Substitutions in a minibinder against PTS mannose transporter subunit IID

The target was PTS mannose transporter subunit IID from Bacillales.

Target sequence: MIALIVATHGEFSREIVKSAEMIFGKQDNLETITFLPGEGIEELKEKYLLAMKHLDTSKGVLFMTDLFGGSPFNVAASVVLDHEEMEVITGTNLPMLVECFARRRTDDLKTLVPAISQTAIEGVKTLSGSLSLNEEEGDL

Starting binder: SELSPEEMAIAKKYRKLLIKILEYKLGRGPNADYQKAYEKALASPVKKAKALFEEFLKLDAGR

Folding the sequences together gives this model.
Amino acid sequence: MIALIVATHGEFSREIVKSAEMIFGKQDNLETITFLPGEGIEELKEKYLLAMKHLDTSKGVLFMTDLFGGSPFNVAASVVLDHEEMEVITGTNLPMLVECFARRRTDDLKTLVPAISQTAIEGVKTLSGSLSLNEEEGDL
Amino acid sequence: SELSPEEMAIAKKYRKLLIKILEYKLGRGPNADYQKAYEKALASPVKKAKALFEEFLKLDAGR
Repeated sequence: MIALIVATHGEFSREIVKSAEMIFGKQDNLETITFLPGEGIEELKEKYLLAMKHLDTSKGVLFMTDLFGGSPFNVAASVVLDHEEMEVITGTNLPMLVECFARRRTDDLKTLVPAISQTAIEGVKTLSGSLSLNEEEGDL
Repeated sequence: SELSPEEMAIAKKYRKLLIKILEYKLGRGPNADYQKAYEKALASPVKKAKALFEEFLKLDAGR
């Protein structure tokens, strides 16, 4: 299965994985990485390299990060840039992570990444938006 | 002196990525350091792109 590195500012990576495991179940071949106050980019890069040594990377590696242009993303991009078997995605939310858990055993990266990206976006809904859609159907 | 075709391909990826990140950050509001880094990235030869990206990592560390 694709190896997963969830890397974020602060403890968010640890907590969002705990939440996703509550919903989907315990995960193997996954590492959580924190970027803590006072850490530099060299410490963060060392955390990534160490995590990849402990993971089974034979099916590829996906970095799931919080913010585009943040240090977790920028450092991950520098690690994966010349590796076609690796990818980095930003904007990690709970729908994205749960969908990734469901798919990463069977999908390759080229199939997995577009699917979870779409799920992340579609998982953001408003109550009024949902009720308006039902109202339109009811009127016809 | 000159980059191999493989090194040049990697350098082009670094340049494209750096420019995309800086455009995103400048789209969120003005910043003199990001503007200077952006102008430097546009004006610099592709072969310097990896070094410029590493310089940017240090500039933007912790964000």

All structures and binding outcomes were computational predictions, not measurements.

1. The substitution was Y to W at position 14, in binder helix 1, where tyrosine lay against target S78 and L81. The predicted binding call was essentially no change, so the starting design remained the current lead. W14 met the same residues, and binder L17 gained contact with target A77. Either aromatic ring apparently covered this patch adequately.

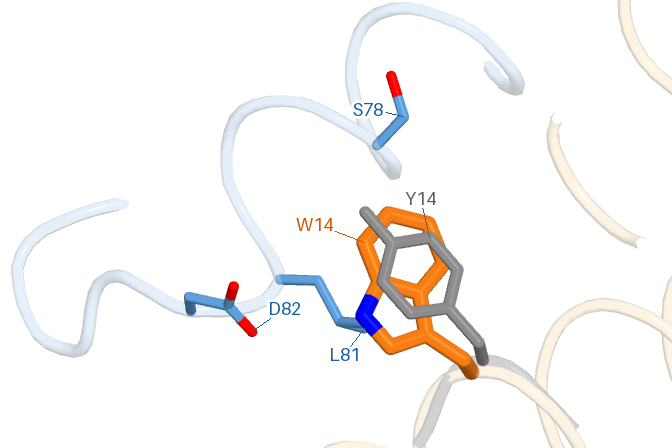
Y to W at position 14, with the old side chain gray, the new one orange, and target S78, L81 and D82 blue. Throughout, dashed lines are the polar contacts of just the one model drawn; only those that persist from model to model count as bonds in the text.

2. This mutant carried F to Y at position 53, in binder helix 3, where phenylalanine rested on target N74. It was predicted to grip the target more tightly and became the current lead. Y53 kept that contact, reached target S78 and hydrogen-bonded to the N74 backbone. The added hydroxyl probably supplied a polar anchor without sacrificing ring packing.

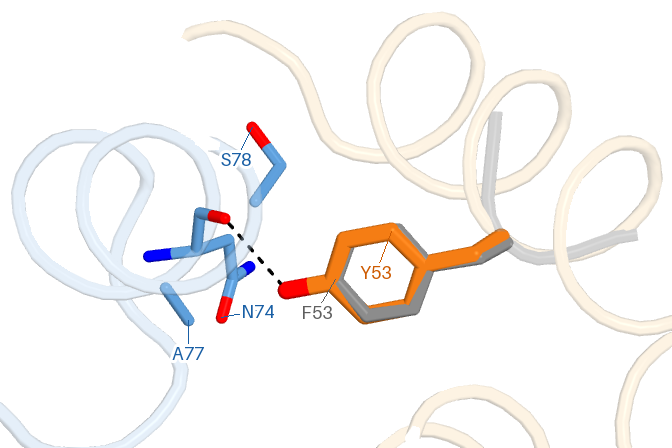
F to Y at position 53, beside target N74, A77 and S78.

3. The substitutions were Y to N at position 14, L to Q at 17 and K to F at 20. Binder Y14 had touched target S78 and L81, hydrogen-bonding to the S78 backbone, while L17 met target F73 and K20 met target F68. Binding was expected to fall sharply below the current lead's. N14 kept only L81, Q17 grazed F73, F20 lay on F68, and binder Y53 lost its packing against target N74. Placing polar groups against hydrophobic residues was a plausible cause, though no substitution was isolated.

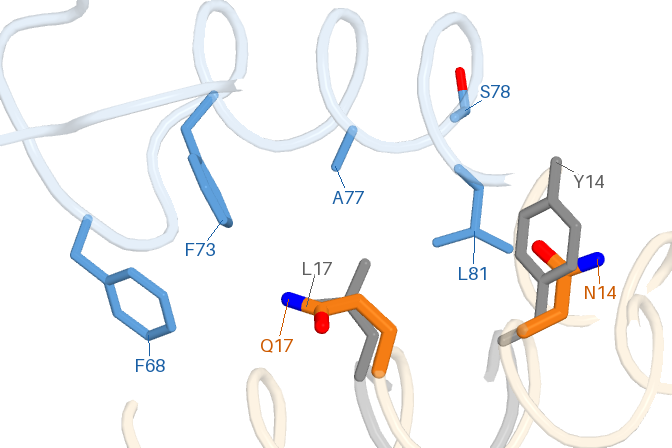
Y to N at position 14 and L to Q at 17, near target F73, S78 and L81.

4. K to F at position 13 replaced a helix 1 lysine lying against target L81. Modelled binding moved downward from the current lead. F13 still met L81, but binder Y14 lost its hold on target S78, and binder G62 its hydrogen bond to target S71. The rigid ring may have shifted how the binder sat.

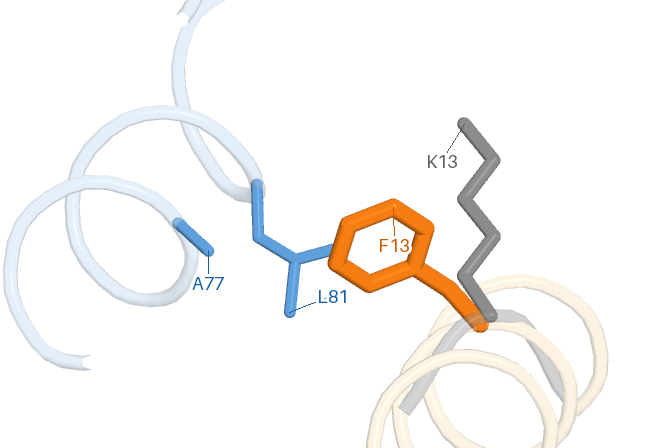
K to F at position 13, beside target A77 and L81.

5. L to M at position 57 changed a helix 3 residue touching target I41 and N74. The computed call was a gain, making this mutant the current lead. M57 retained both contacts and added target V75 and S78, probably because its longer, flexible side chain fitted where branched leucine could not.

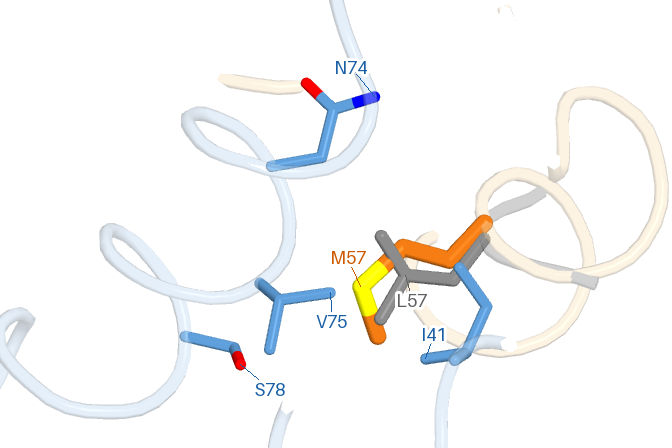
L to M at position 57, among target I41, N74, V75 and S78.

6. This mutant combined I to S at position 10, Y to E at 53 and M to L at 57. Binder I10 had touched target D82, Y53 had bonded to target N74, and M57 had spanned target I41, N74, V75 and S78. Its predicted grip was far weaker than the current lead's. S10 and E53 hydrogen-bonded to target D82 and S78 respectively, but L57 lost V75 and S78, and binder I21 left target F68. The new bonds apparently could not repay the lost packing.

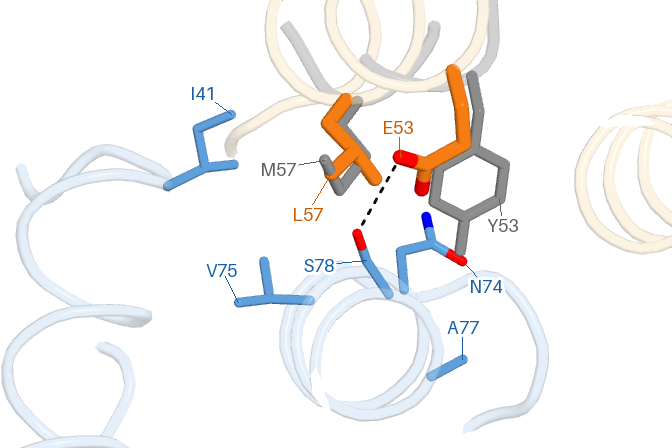
M to L at position 57 and Y to E at 53, near target I41, N74 and S78.

7. K to T at position 25 replaced a helix 1 lysine that touched target G69 and hydrogen-bonded to its backbone. Binding was expected to decrease relative to the current lead. T25 made no lasting contact, and a backbone hydrogen bond to target S71 passed from binder G62 to R63. Losing the G69 bond with nothing to replace it probably explained the decline.

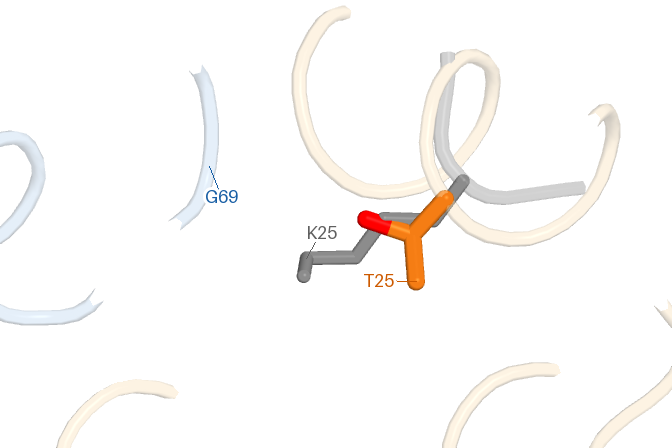
K to T at position 25, beside target G69.

8. The substitutions were I to N at position 21, D to S at 60 and A to L at 61. Binder I21 had contacted target F68, G69 and F73, D60 had skimmed target G69, S71 and N74, and A61 had met target I41. Modelled binding dropped below the current lead's. Binder N21 and Y53 gained hydrogen bonds to target N74, S60 grazed S71, and L61 touched target F35, G40 and I41. Uncovering target F68 and F73 may have outweighed these additions, though the effects were not separable.

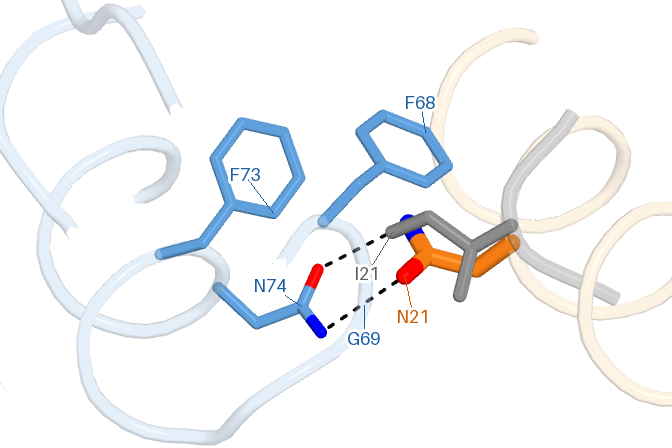
I to N at position 21, near target F68, G69, F73 and N74.

9. This mutant combined Y to W at position 14, K to L at 25 and D to N at 60. Binder Y14 and K25 had bonded to the backbones of target S78 and G69 respectively, while D60 made only glancing contacts. The predicted call was a gain, and all three substitutions entered the current lead. W14 lay against target S78 and L81, and L25 brushed target F68 and G69. N60 hydrogen-bonded to the G69 backbone, and the backbones of binder N60 and A61 bonded to target S71 in place of binder G62. Binder I10 left target D82. Unlike aspartate, asparagine can donate a side-chain hydrogen bond and may have taken over the lysine's role, but it was not tested alone.

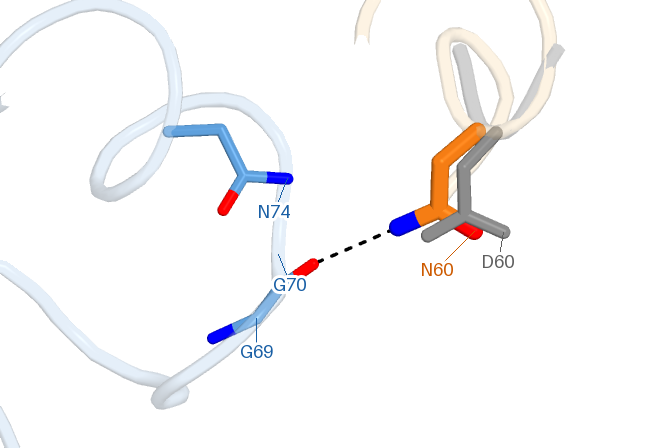
D to N at position 60, beside target G69, G70 and N74.

10. A to F at position 61 altered a binder loop residue whose backbone bonded to target S71. This form was predicted to hold the target less tightly than the current lead. F61 lay against target E39 and G40 and lost that bond, although binder R63 gained one to S71 and binder I10 regained target D82. The bulky ring may have displaced the loop.

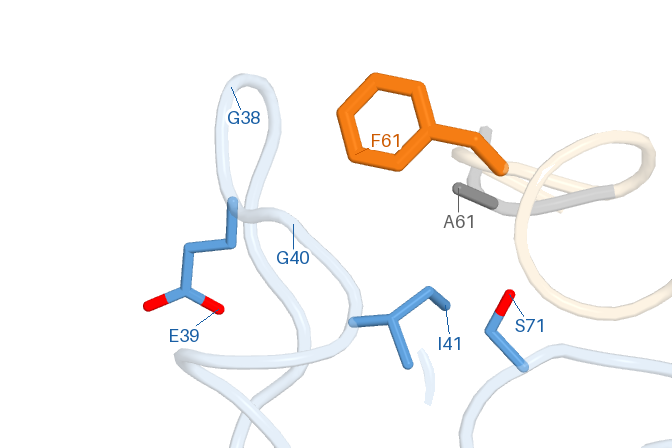
A to F at position 61, near target E39, G40 and S71.

11. The substitutions were W to L at position 14, Y to M at 24 and F to N at 56. Binder W14 had covered target S78 and L81, Y24 had met target F68, and F56 had brushed target G69 and N74. Binding was expected to decrease greatly relative to the current lead. No reliable binding arrangement emerged, so contacts could not explain the result. Removing three aromatic rings together may have cost too much packing.

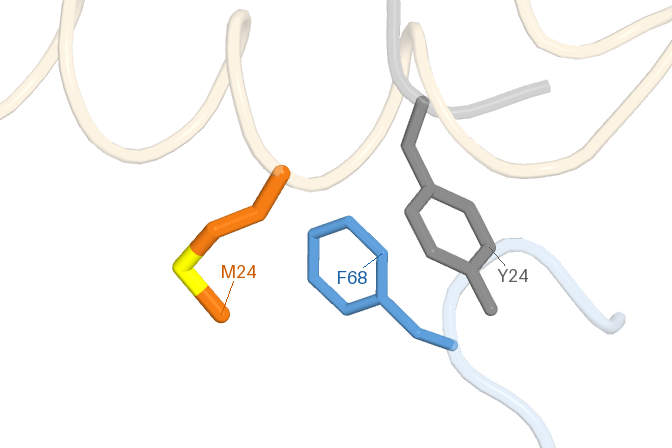
Y to M at position 24, overlaid on the earlier design's pose beside target F68.

12. This mutant carried K to E at position 13, Y to H at 24 and K to R at 58. Binder K13 had touched target L81, Y24 had met target F68, and K58 had grazed target I41 and E42. Modelled binding moved far below the current lead's. The binder's placement was uncertain, leaving the cause unresolved, though reversed charge at 13 and a more polar ring at 24 were candidates.

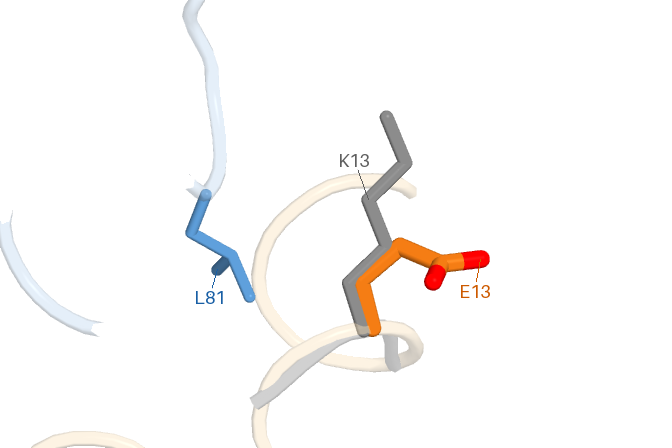
K to E at position 13, overlaid on the earlier design's pose beside target L81.

13. F to I at position 56 replaced a helix 3 ring that only brushed target G69 and N74. The computed call against the current lead was a loss. I56 had no persistent target contact. So small a contact change explained little, but the ring may have supported neighbouring binder residues.

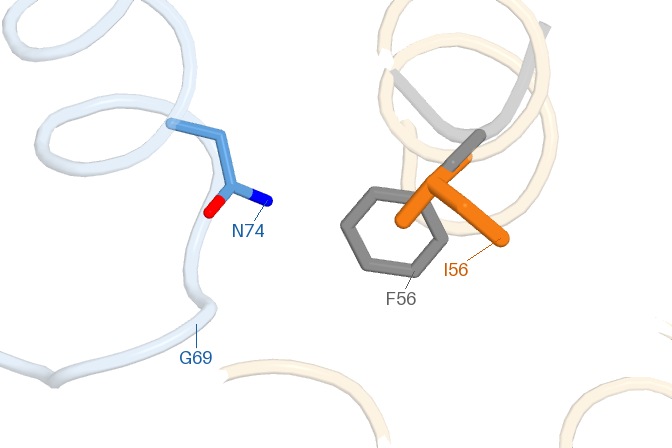
F to I at position 56, near target G69 and N74.

14. The substitutions were I to V at position 21, F to Q at 56 and R to Y at 63. Binder I21 had covered target F68 and F73, F56 had skimmed target G69 and N74, and the R63 backbone had bonded to target H9 and S71. The mutant's predicted grip was much weaker than the current lead's. V21 lost F73, Q56 hydrogen-bonded to N74, and Y63 kept the backbone bonds while adding target L67, G69 and G70. Reduced hydrophobic bulk at 21 and 56 perhaps outweighed the additions.

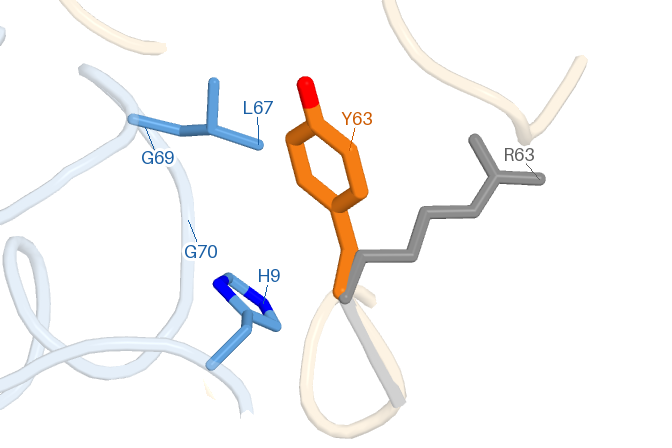
R to Y at position 63, near target H9, L67, G69 and G70.

15. This mutant combined I to K at position 21, Y to L at 24 and L to F at 25. Binder I21 had touched target F68 and F73, Y24 had met F68, and L25 had grazed target F68 and G69. Binding was expected to fall steeply relative to the current lead. The model gave no dependable placement from which to read contacts. A charge facing the target's phenylalanines was one possible cause.

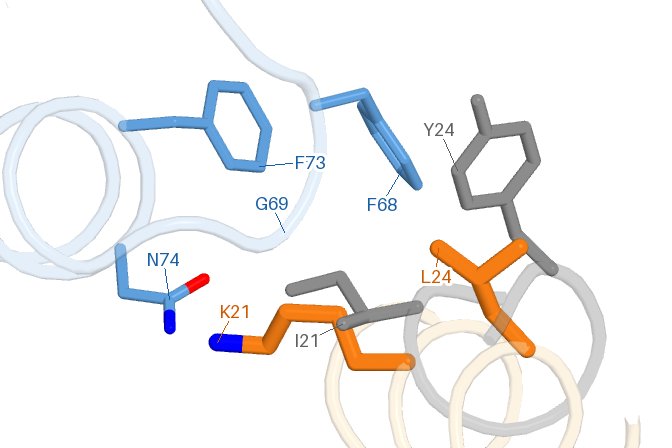
I to K at position 21 and Y to L at 24, near target F68 and F73.

16. The substitutions were W to Y at position 14, Y to F at 53 and M to L at 57. Binder W14 had covered target S78 and L81, Y53 had bonded to target N74, and M57 had spanned target I41, N74, V75 and S78. Modelled binding moved downward from the current lead. Y14 kept both partners, but F53 lost the hydrogen bond and L57 lost V75 and S78. Given the earlier single substitutions, positions 53 and 57 probably accounted for the decline.

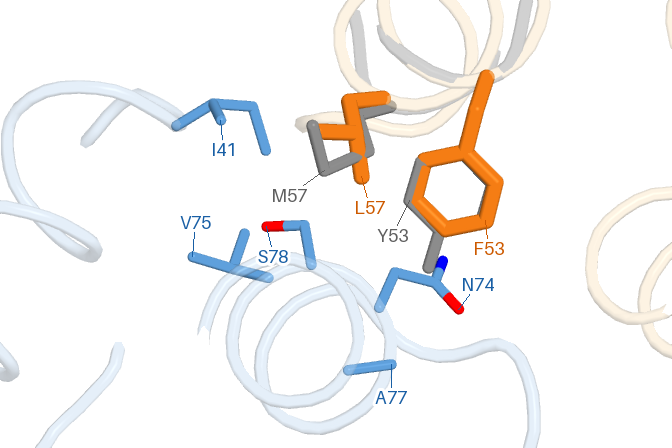
M to L at position 57 and Y to F at 53, near target N74, V75 and S78.

Mutant 9 was the best design, with a confidently modelled interface and far better predicted binding than the start. It carried forward W14, L25, Y53, M57 and N60.

Final binder: SELSPEEMAIAKKWRKLLIKILEYLLGRGPNADYQKAYEKALASPVKKAKALYEEFMKLNAGR

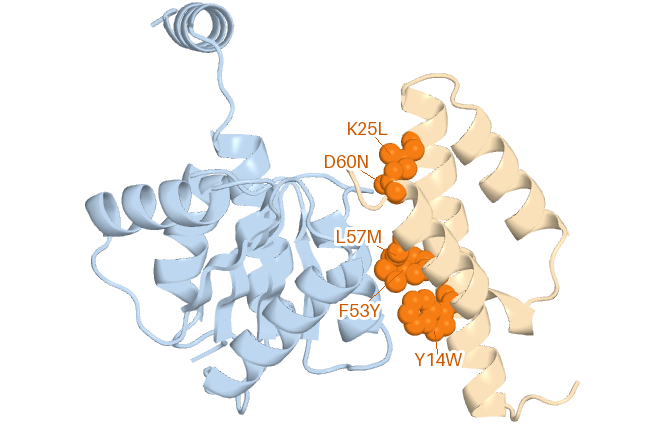
The whole final complex, with the target pale blue, the binder pale orange and side chains differing from the start as orange spheres.

The predictions favored a largely hydrophobic face on binder helix 1: an aromatic residue at 14 against target S78 and L81, with L17, I21 and Y24 covering target F73 and F68. On helix 3, the clearest preferences were tyrosine at 53, bonding to the target N74 backbone, and methionine at 57, reaching across target I41, N74, V75 and S78. They also appeared to favor a hydrogen-bond donor for the target G69 backbone, supplied by binder K25 or N60, and a binder tail whose backbone engaged target S71 and H9.

The predictions disfavored phenylalanine in place of binder K13 or A61, and isoleucine in place of binder F56 despite that ring's faint contacts. Mutants with polar replacements at 17 or 21 also fared worse, though always alongside other substitutions. Extra hydrogen bonds tended to accompany predicted gains only when the main hydrophobic packing was preserved.